Point mutations in a nanobody modelled against a Rhodococcus DUF3263 protein

A tyrosine on a loop, flanked in sequence by a proline and a glycine, was the most distinctive residue of the site considered here. It belonged to the target, a DUF3263 domain-containing protein from Rhodococcus, and the binder was a nanobody (VHH). All structures and verdicts on binding below were computed, and none was measured.

Target sequence: MHLKNRKSHVLADTNDRFDRQMLEFALRWHPYGGGSSRLIFEEFGMDAPTYFSKLARILDADRSITSEKTRAAIRGVCAVRLHR

Starting nanobody sequence: QVQLQESGGGLVQAGGSLRLSCAASGRPVAGLVVGWYRQAPGKEREFVATILMFGITNYADSVKGRFTISRDNAKNTVYLQMNSLKPEDTAVYYCAAADAFDDPELPYRASGYDYWGQGTQVTVSS

Predicted structure:
Amino acid sequence: MHLKNRKSHVLADTNDRFDRQMLEFALRWHPYGGGSSRLIFEEFGMDAPTYFSKLARILDADRSITSEKTRAAIRGVCAVRLHR
Amino acid sequence: QVQLQESGGGLVQAGGSLRLSCAASGRPVAGLVVGWYRQAPGKEREFVATILMFGITNYADSVKGRFTISRDNAKNTVYLQMNSLKPEDTAVYYCAAADAFDDPELPYRASGYDYWGQGTQVTVSS
Repeated sequence: MHLKNRKSHVLADTNDRFDRQMLEFALRWHPYGGGSSRLIFEEFGMDAPTYFSKLARILDADRSITSEKTRAAIRGVCAVRLHR
Repeated sequence: QVQLQESGGGLVQAGGSLRLSCAASGRPVAGLVVGWYRQAPGKEREFVATILMFGITNYADSVKGRFTISRDNAKNTVYLQMNSLKPEDTAVYYCAAADAFDDPELPYRASGYDYWGQGTQVTVSS
């Protein structure tokens, strides 16, 4: 179990911050299956199907992850975890 | 439910090669992290190799350079190519799989895997 890093509070947009946290989590965990359901609930307060559905939408809308290989990998994790 | 079945074990002389297969059913192997573990008589089960999602591989130091793990999604099968075999490689080899890990160290620990095959014997004679 790891300690969550304390984040600097930049209060420009709460939705952008939450979306960024979801993308950062996906970057860390996609090689390992995208995060266990337990870890996802601990981090975001949502079940895995809800998390991966939102992540897929965020990934399409937010292009901050510039590697197309990495984007495809994360999208693939979403498909797997949603049984597509 | 995921079922795993190993095959390809047998008796081989030192210096020889074998290829083990781990056939998965119930779910596509592309959506699983798969590992190989081995257990010699009187010893604990030890990590051999793992293939993470998207083809990232890792190996125990004792097998690095001699063993290669790979995945064939069309056949829903993971392979362990074992070259330059030594008597010390004698063990029952198990494949194992998991959907996801919550710790980057768990792919290297047997406790991190949820599904296990029944094992295939590899015996390397000197």

Residues are numbered sequentially along each chain, without an antibody scheme. In the starting model, the target's Tyr32 lay among nanobody residues Leu52 of CDR2 and Phe101, Pro104 and Pro107 of CDR3. CDR2 also covered the neighboring target residue Pro31 and reached the helical residues His30, Ala73 and Val77. Each variant carried a single mutation and was compared with the incumbent, the best design up to that point.

The mutation L52I, in CDR2, was predicted to destabilize the complex. Leu52 had rested against the target's Pro31 and Tyr32, whereas the isoleucine variant could not be placed reliably on the target. The two side chains are isomers of similar hydrophobicity, so shape was the likely difference: isoleucine branches next to the backbone and may have fitted less well against these rings.

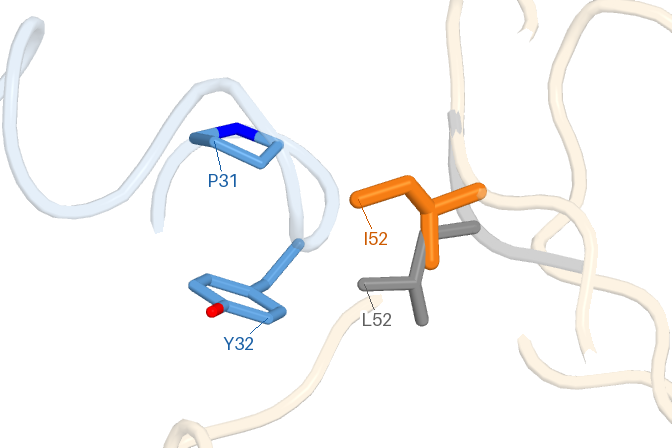
The L52I site beside target Pro31 and Tyr32, with the old side chain in gray, the new one in orange and the target's residues in blue. Throughout, dashed lines are the polar contacts of just the one model drawn; the text follows the consensus of the predictions, so the two can differ.

In CDR3, A98V was computed to be unfavorable. Ala98 had made no consistent contact with the target, and the variant had no dependable binding geometry, so contacts did not explain the result. The added methyl groups may have disturbed the base of the loop.

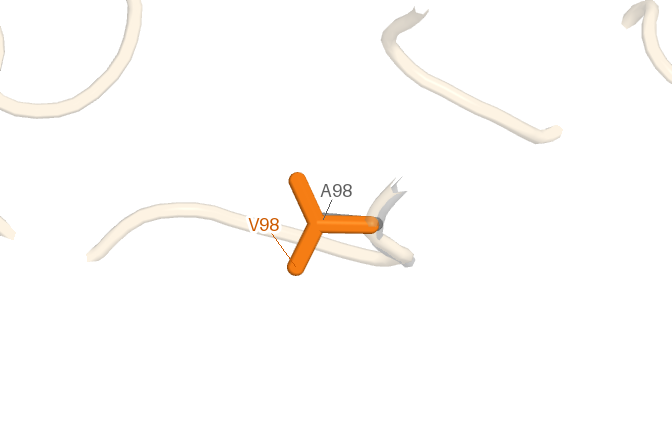
The A98V site, with no target residue near enough to be drawn.

The modelled interface deteriorated with P107F. Pro107 of CDR3 had touched the target's Tyr32, but with phenylalanine the arrangement of the complex became uncertain. Proline both restrains a backbone and offers a compact surface to an aromatic ring, and the loss of either property could have mattered.

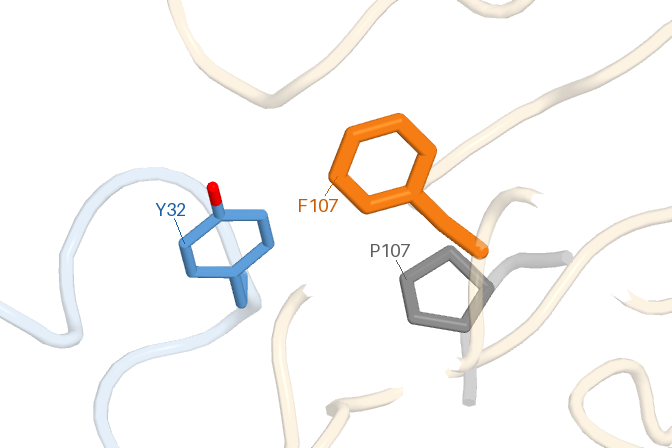
The P107F mutation beside target Tyr32.

F101L, also in CDR3, was predicted to be tolerated, with no clear change, and the starting design remained the incumbent. Phe101 had lain against the target's Tyr32, and their backbones had shared a hydrogen bond. Leucine might have supplied enough nonpolar surface to stand in for the ring, although the variant's placement was too doubtful to show which contacts survived.

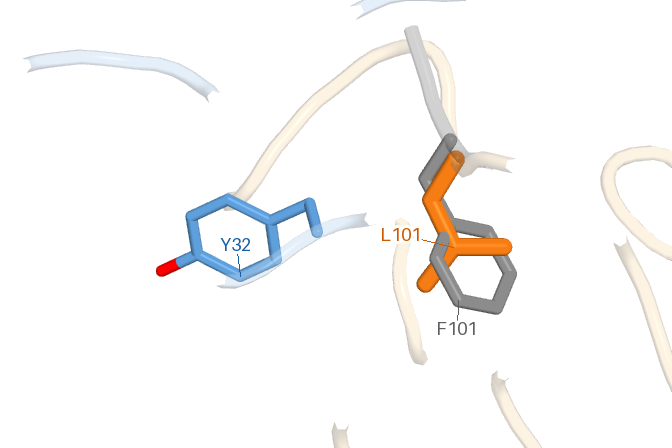
The F101L mutation beside target Tyr32.

The CDR2 mutation M53E was predicted to impair binding. Met53 had formed a main-chain hydrogen bond with the target's Pro31 and nestled against Pro31, Gly33 and Val77. No trustworthy arrangement emerged for the glutamate variant. A carboxylate is costly to remove from water, and this largely nonpolar patch probably offered little in return.

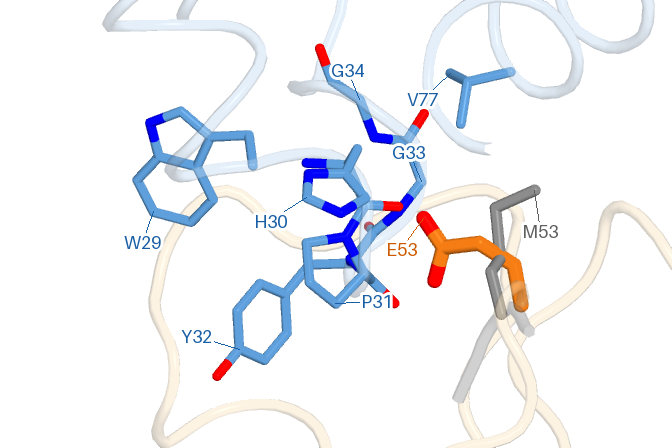
The M53E variant laid onto the earlier design's pose, near target residues including Pro31, Gly33 and Val77.

P104W was predicted to be damaging. In the incumbent, Pro104 of CDR3 sat against the target's Trp29 and Tyr32; with tryptophan there, the nanobody's position was unresolved. Proline packs well on aromatic faces, and a much larger side chain may have crowded them or altered the turn of the loop.

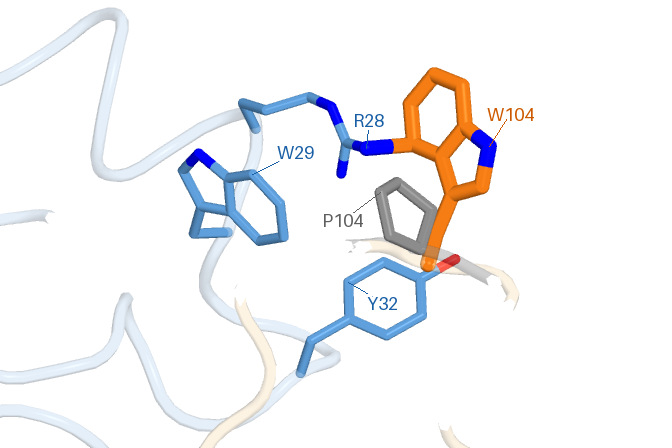
The P104W mutation with target Arg28, Trp29 and Tyr32.

Nearby in CDR3, D102W was computed to be unfavorable. Asp102 had formed a salt bridge with the target's Arg38 and touched Leu39, while the variant gave no reliable contacts to compare. Tryptophan removed the charge and added bulk at once, so either could have been responsible.

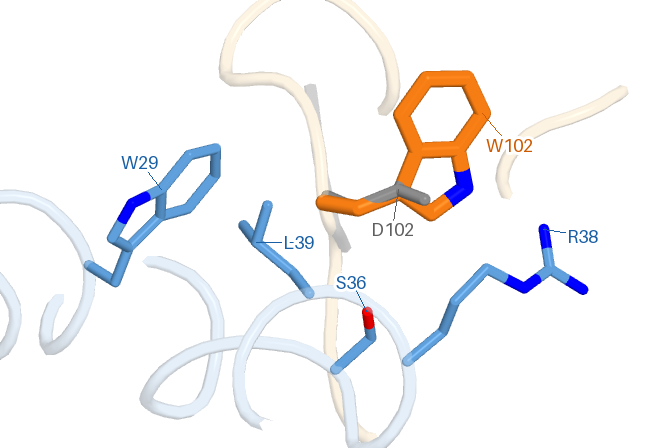
The D102W mutation with target Trp29, Ser36, Arg38 and Leu39.

D102I, a smaller hydrophobic replacement at the same position, was likewise predicted to destabilize the complex. Isoleucine could not reproduce the salt bridge to the target's Arg38, and the binding geometry was again uncertain. Taken together, the two variants suggested that the polar character of aspartate was worth more than extra nonpolar surface near Leu39.

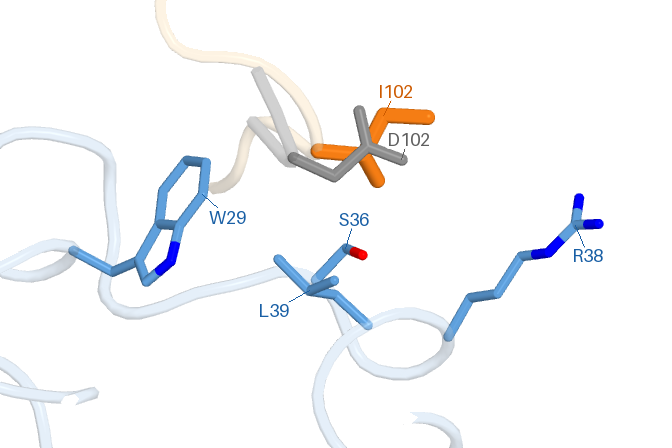
The D102I mutation with target Trp29, Ser36, Arg38 and Leu39.

With F101G, the modelled interface deteriorated. The ring that had met the target's Tyr32 was gone, and the variant found no well-defined position. Glycine can still make a backbone hydrogen bond, so the contrast with leucine pointed to a need for side-chain packing, or for a less flexible CDR3 than glycine allows.

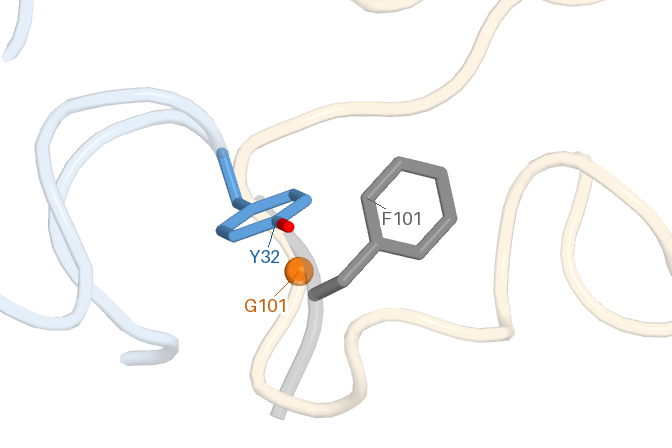
The F101G mutation beside target Tyr32.

The CDR3 mutation A100T was predicted to improve binding, and this variant became the incumbent. Ala100 had touched only Gly33 of the target, whereas threonine extended to Gly35 and Ser36 as well. The nanobody's Asp102 also gained a hydrogen bond to the backbone of Ser36. Glycines leave a loop's main chain accessible, and a small, partly polar side chain plausibly suited that surface while helping nearby residues to settle.

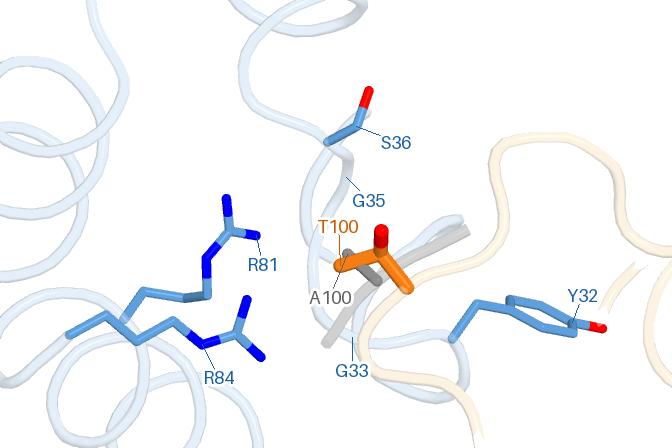
The A100T mutation near target residues including Gly33, Gly35 and Ser36.

T100I was computed to be neutral, so threonine was retained. Isoleucine kept the contact with the target's Ser36 but exchanged Gly33 and Gly35 for Arg81. A contact present in the incumbent between the nanobody's Val33 and the target's Tyr32 was also lost. Gains and losses may have cancelled, and the result suggested that the threonine hydroxyl was dispensable in a branched side chain of about this size.

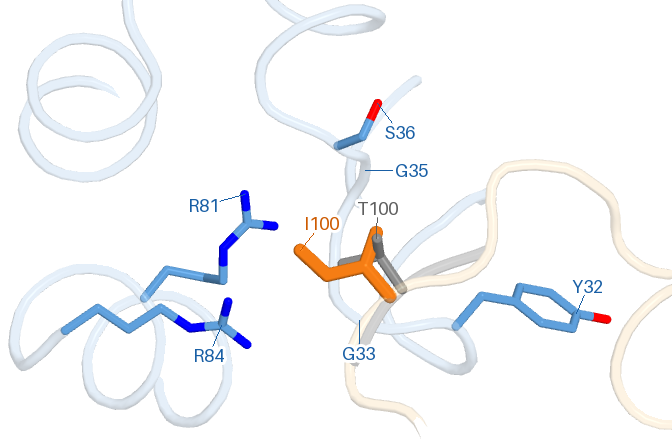
The T100I mutation near target residues including Gly33, Gly35, Ser36 and Arg81.

In CDR2, M53F was predicted to impair binding. Phenylalanine preserved the backbone hydrogen bond to the target's Pro31 and the packing against Pro31 and Gly33. It also reached Val77, which methionine did not touch in this incumbent. The contacts therefore did not account for the loss, though a flexible methionine may have fitted with less strain than a rigid ring.

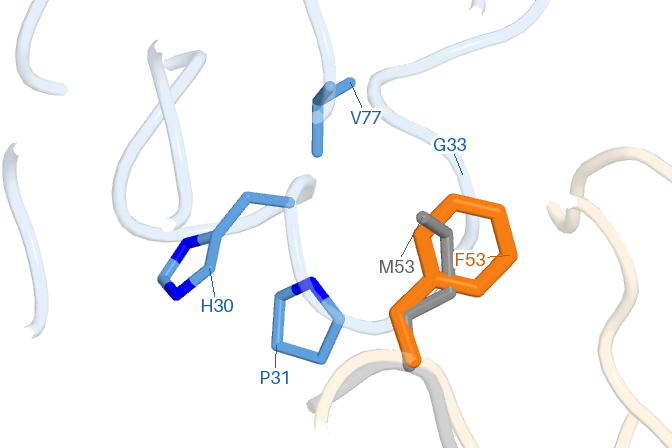
The M53F mutation with target His30, Pro31, Gly33 and Val77.

V33W, in CDR1, was predicted to be severely damaging. The nanobody's Val33 had leaned on the target's Tyr32, and the tryptophan variant could not be positioned with any assurance. Because CDR2 and CDR3 already gathered around that tyrosine, there was probably too little room for an indole.

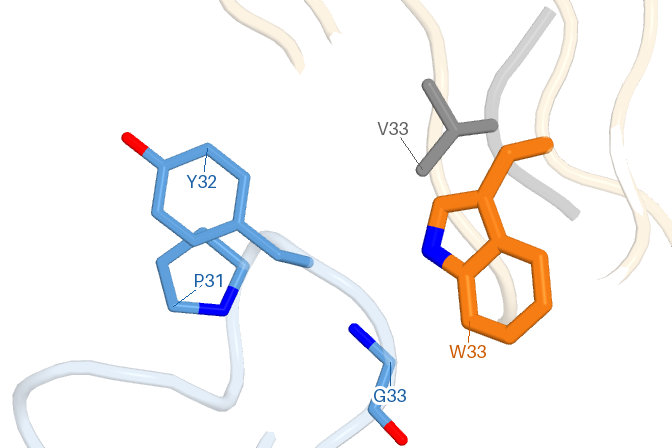
The V33W mutation with target Pro31, Tyr32 and Gly33.

F101W was computed to be strongly unfavorable. The packing and backbone hydrogen bond between Phe101 and the target's Tyr32 gave way to an ill-defined complex. Leucine had been tolerated and glycine had not, albeit in the starting design, so this position seemed to call for a hydrophobic side chain within a limited range of sizes.

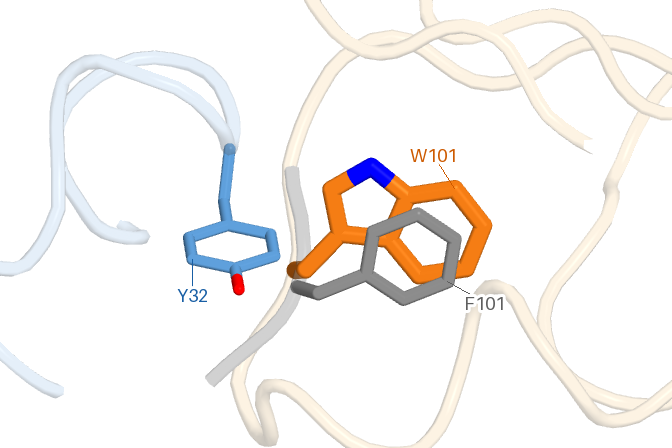
The F101W mutation beside target Tyr32.

The CDR1 mutation V33I was predicted to stabilize the complex greatly, and it joined A100T in the incumbent. Isoleucine, like valine, contacted the target's Tyr32, so no new partner explained the size of the gain. One reading was that its single extra carbon filled a small gap beside the ring, a space that tryptophan would have overfilled.

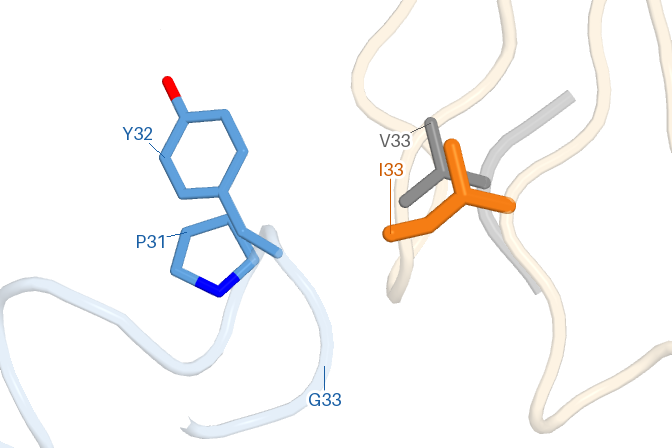
The V33I mutation with target Pro31, Tyr32 and Gly33.

When F101W was made in the incumbent carrying Ile33, the modelled interface again deteriorated sharply. Phenylalanine had still held the target's Tyr32 through packing and a backbone hydrogen bond, and tryptophan again left the binding geometry in doubt. The same result in both backgrounds supported a poor fit of the larger ring itself.

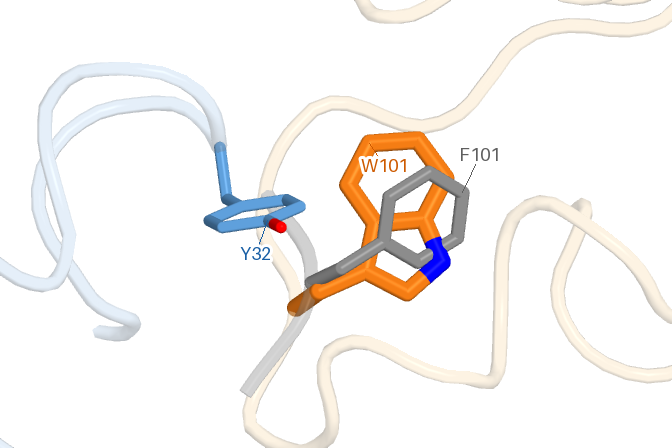
The F101W mutation, shown with target Tyr32.

F54N, in CDR2, was predicted to be advantageous and was carried forward. Phe54 had contacted the target's His30, Ala73 and Val77, whereas asparagine lay against His30 and Pro31. Elsewhere, the nanobody's Ile56 lost touch with Pro31, and its Thr100 with Gly35 and Ser36. These changes did not readily explain an improvement. A smaller polar residue may have suited the surroundings of His30, or let the nanobody sit more comfortably on the target loop.

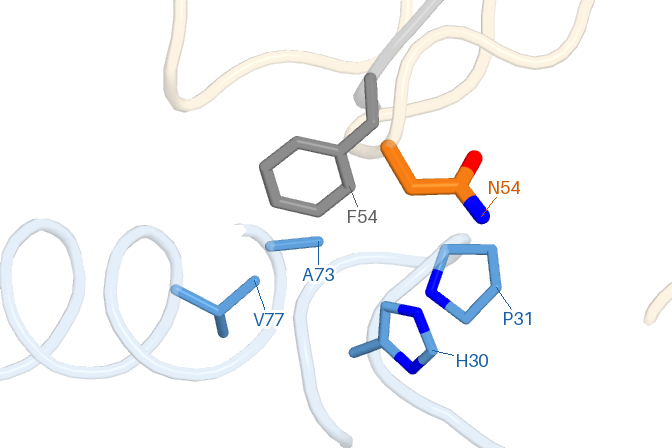
The F54N mutation with target His30, Pro31, Ala73 and Val77.

The best design overall thus combined V33I, F54N and A100T. It was predicted to bind far better than the starting nanobody, and its interface was modelled with confidence.

Final nanobody sequence: QVQLQESGGGLVQAGGSLRLSCAASGRPVAGLIVGWYRQAPGKEREFVATILMNGITNYADSVKGRFTISRDNAKNTVYLQMNSLKPEDTAVYYCAAADTFDDPELPYRASGYDYWGQGTQVTVSS

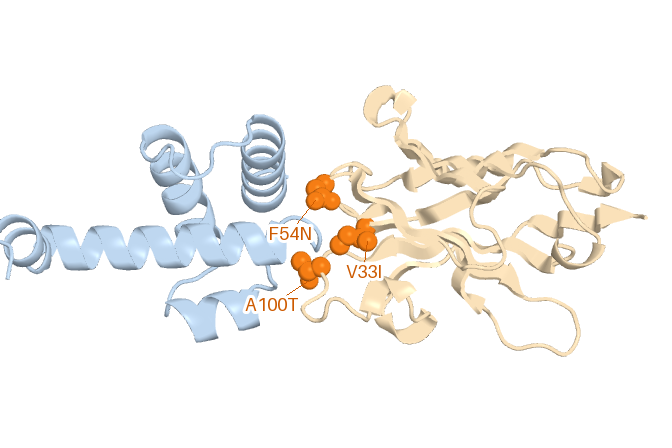
The whole final complex, with the target in pale blue, the nanobody in pale orange and the side chains changed by V33I, F54N and A100T as orange spheres.

The predictions favored a binder that enclosed the target's Pro31 and Tyr32 with closely fitted nonpolar side chains: isoleucine at nanobody position 33, leucine at 52, methionine at 53, phenylalanine at 101 (where leucine was tolerated), and prolines at 104 and 107. Backbone hydrogen bonds from Met53 and Phe101 joined the nanobody to the same two target residues. Around this core, the preferred residues were asparagine at 54, threonine or isoleucine at 100, and aspartate at 102. In the final model, that aspartate hydrogen-bonded to the target's Ser36 and touched Leu39, without the initial salt bridge to Arg38.

The predictions disfavored tryptophan at nanobody positions 33, 101, 102 and 104, phenylalanine at 53 and 107, glutamate at 53, glycine at 101 and isoleucine at 102. Even the modest changes to isoleucine at 52 and valine at 98 were unfavorable. Around this target's tyrosine, the models rewarded a close match of size and shape over added bulk.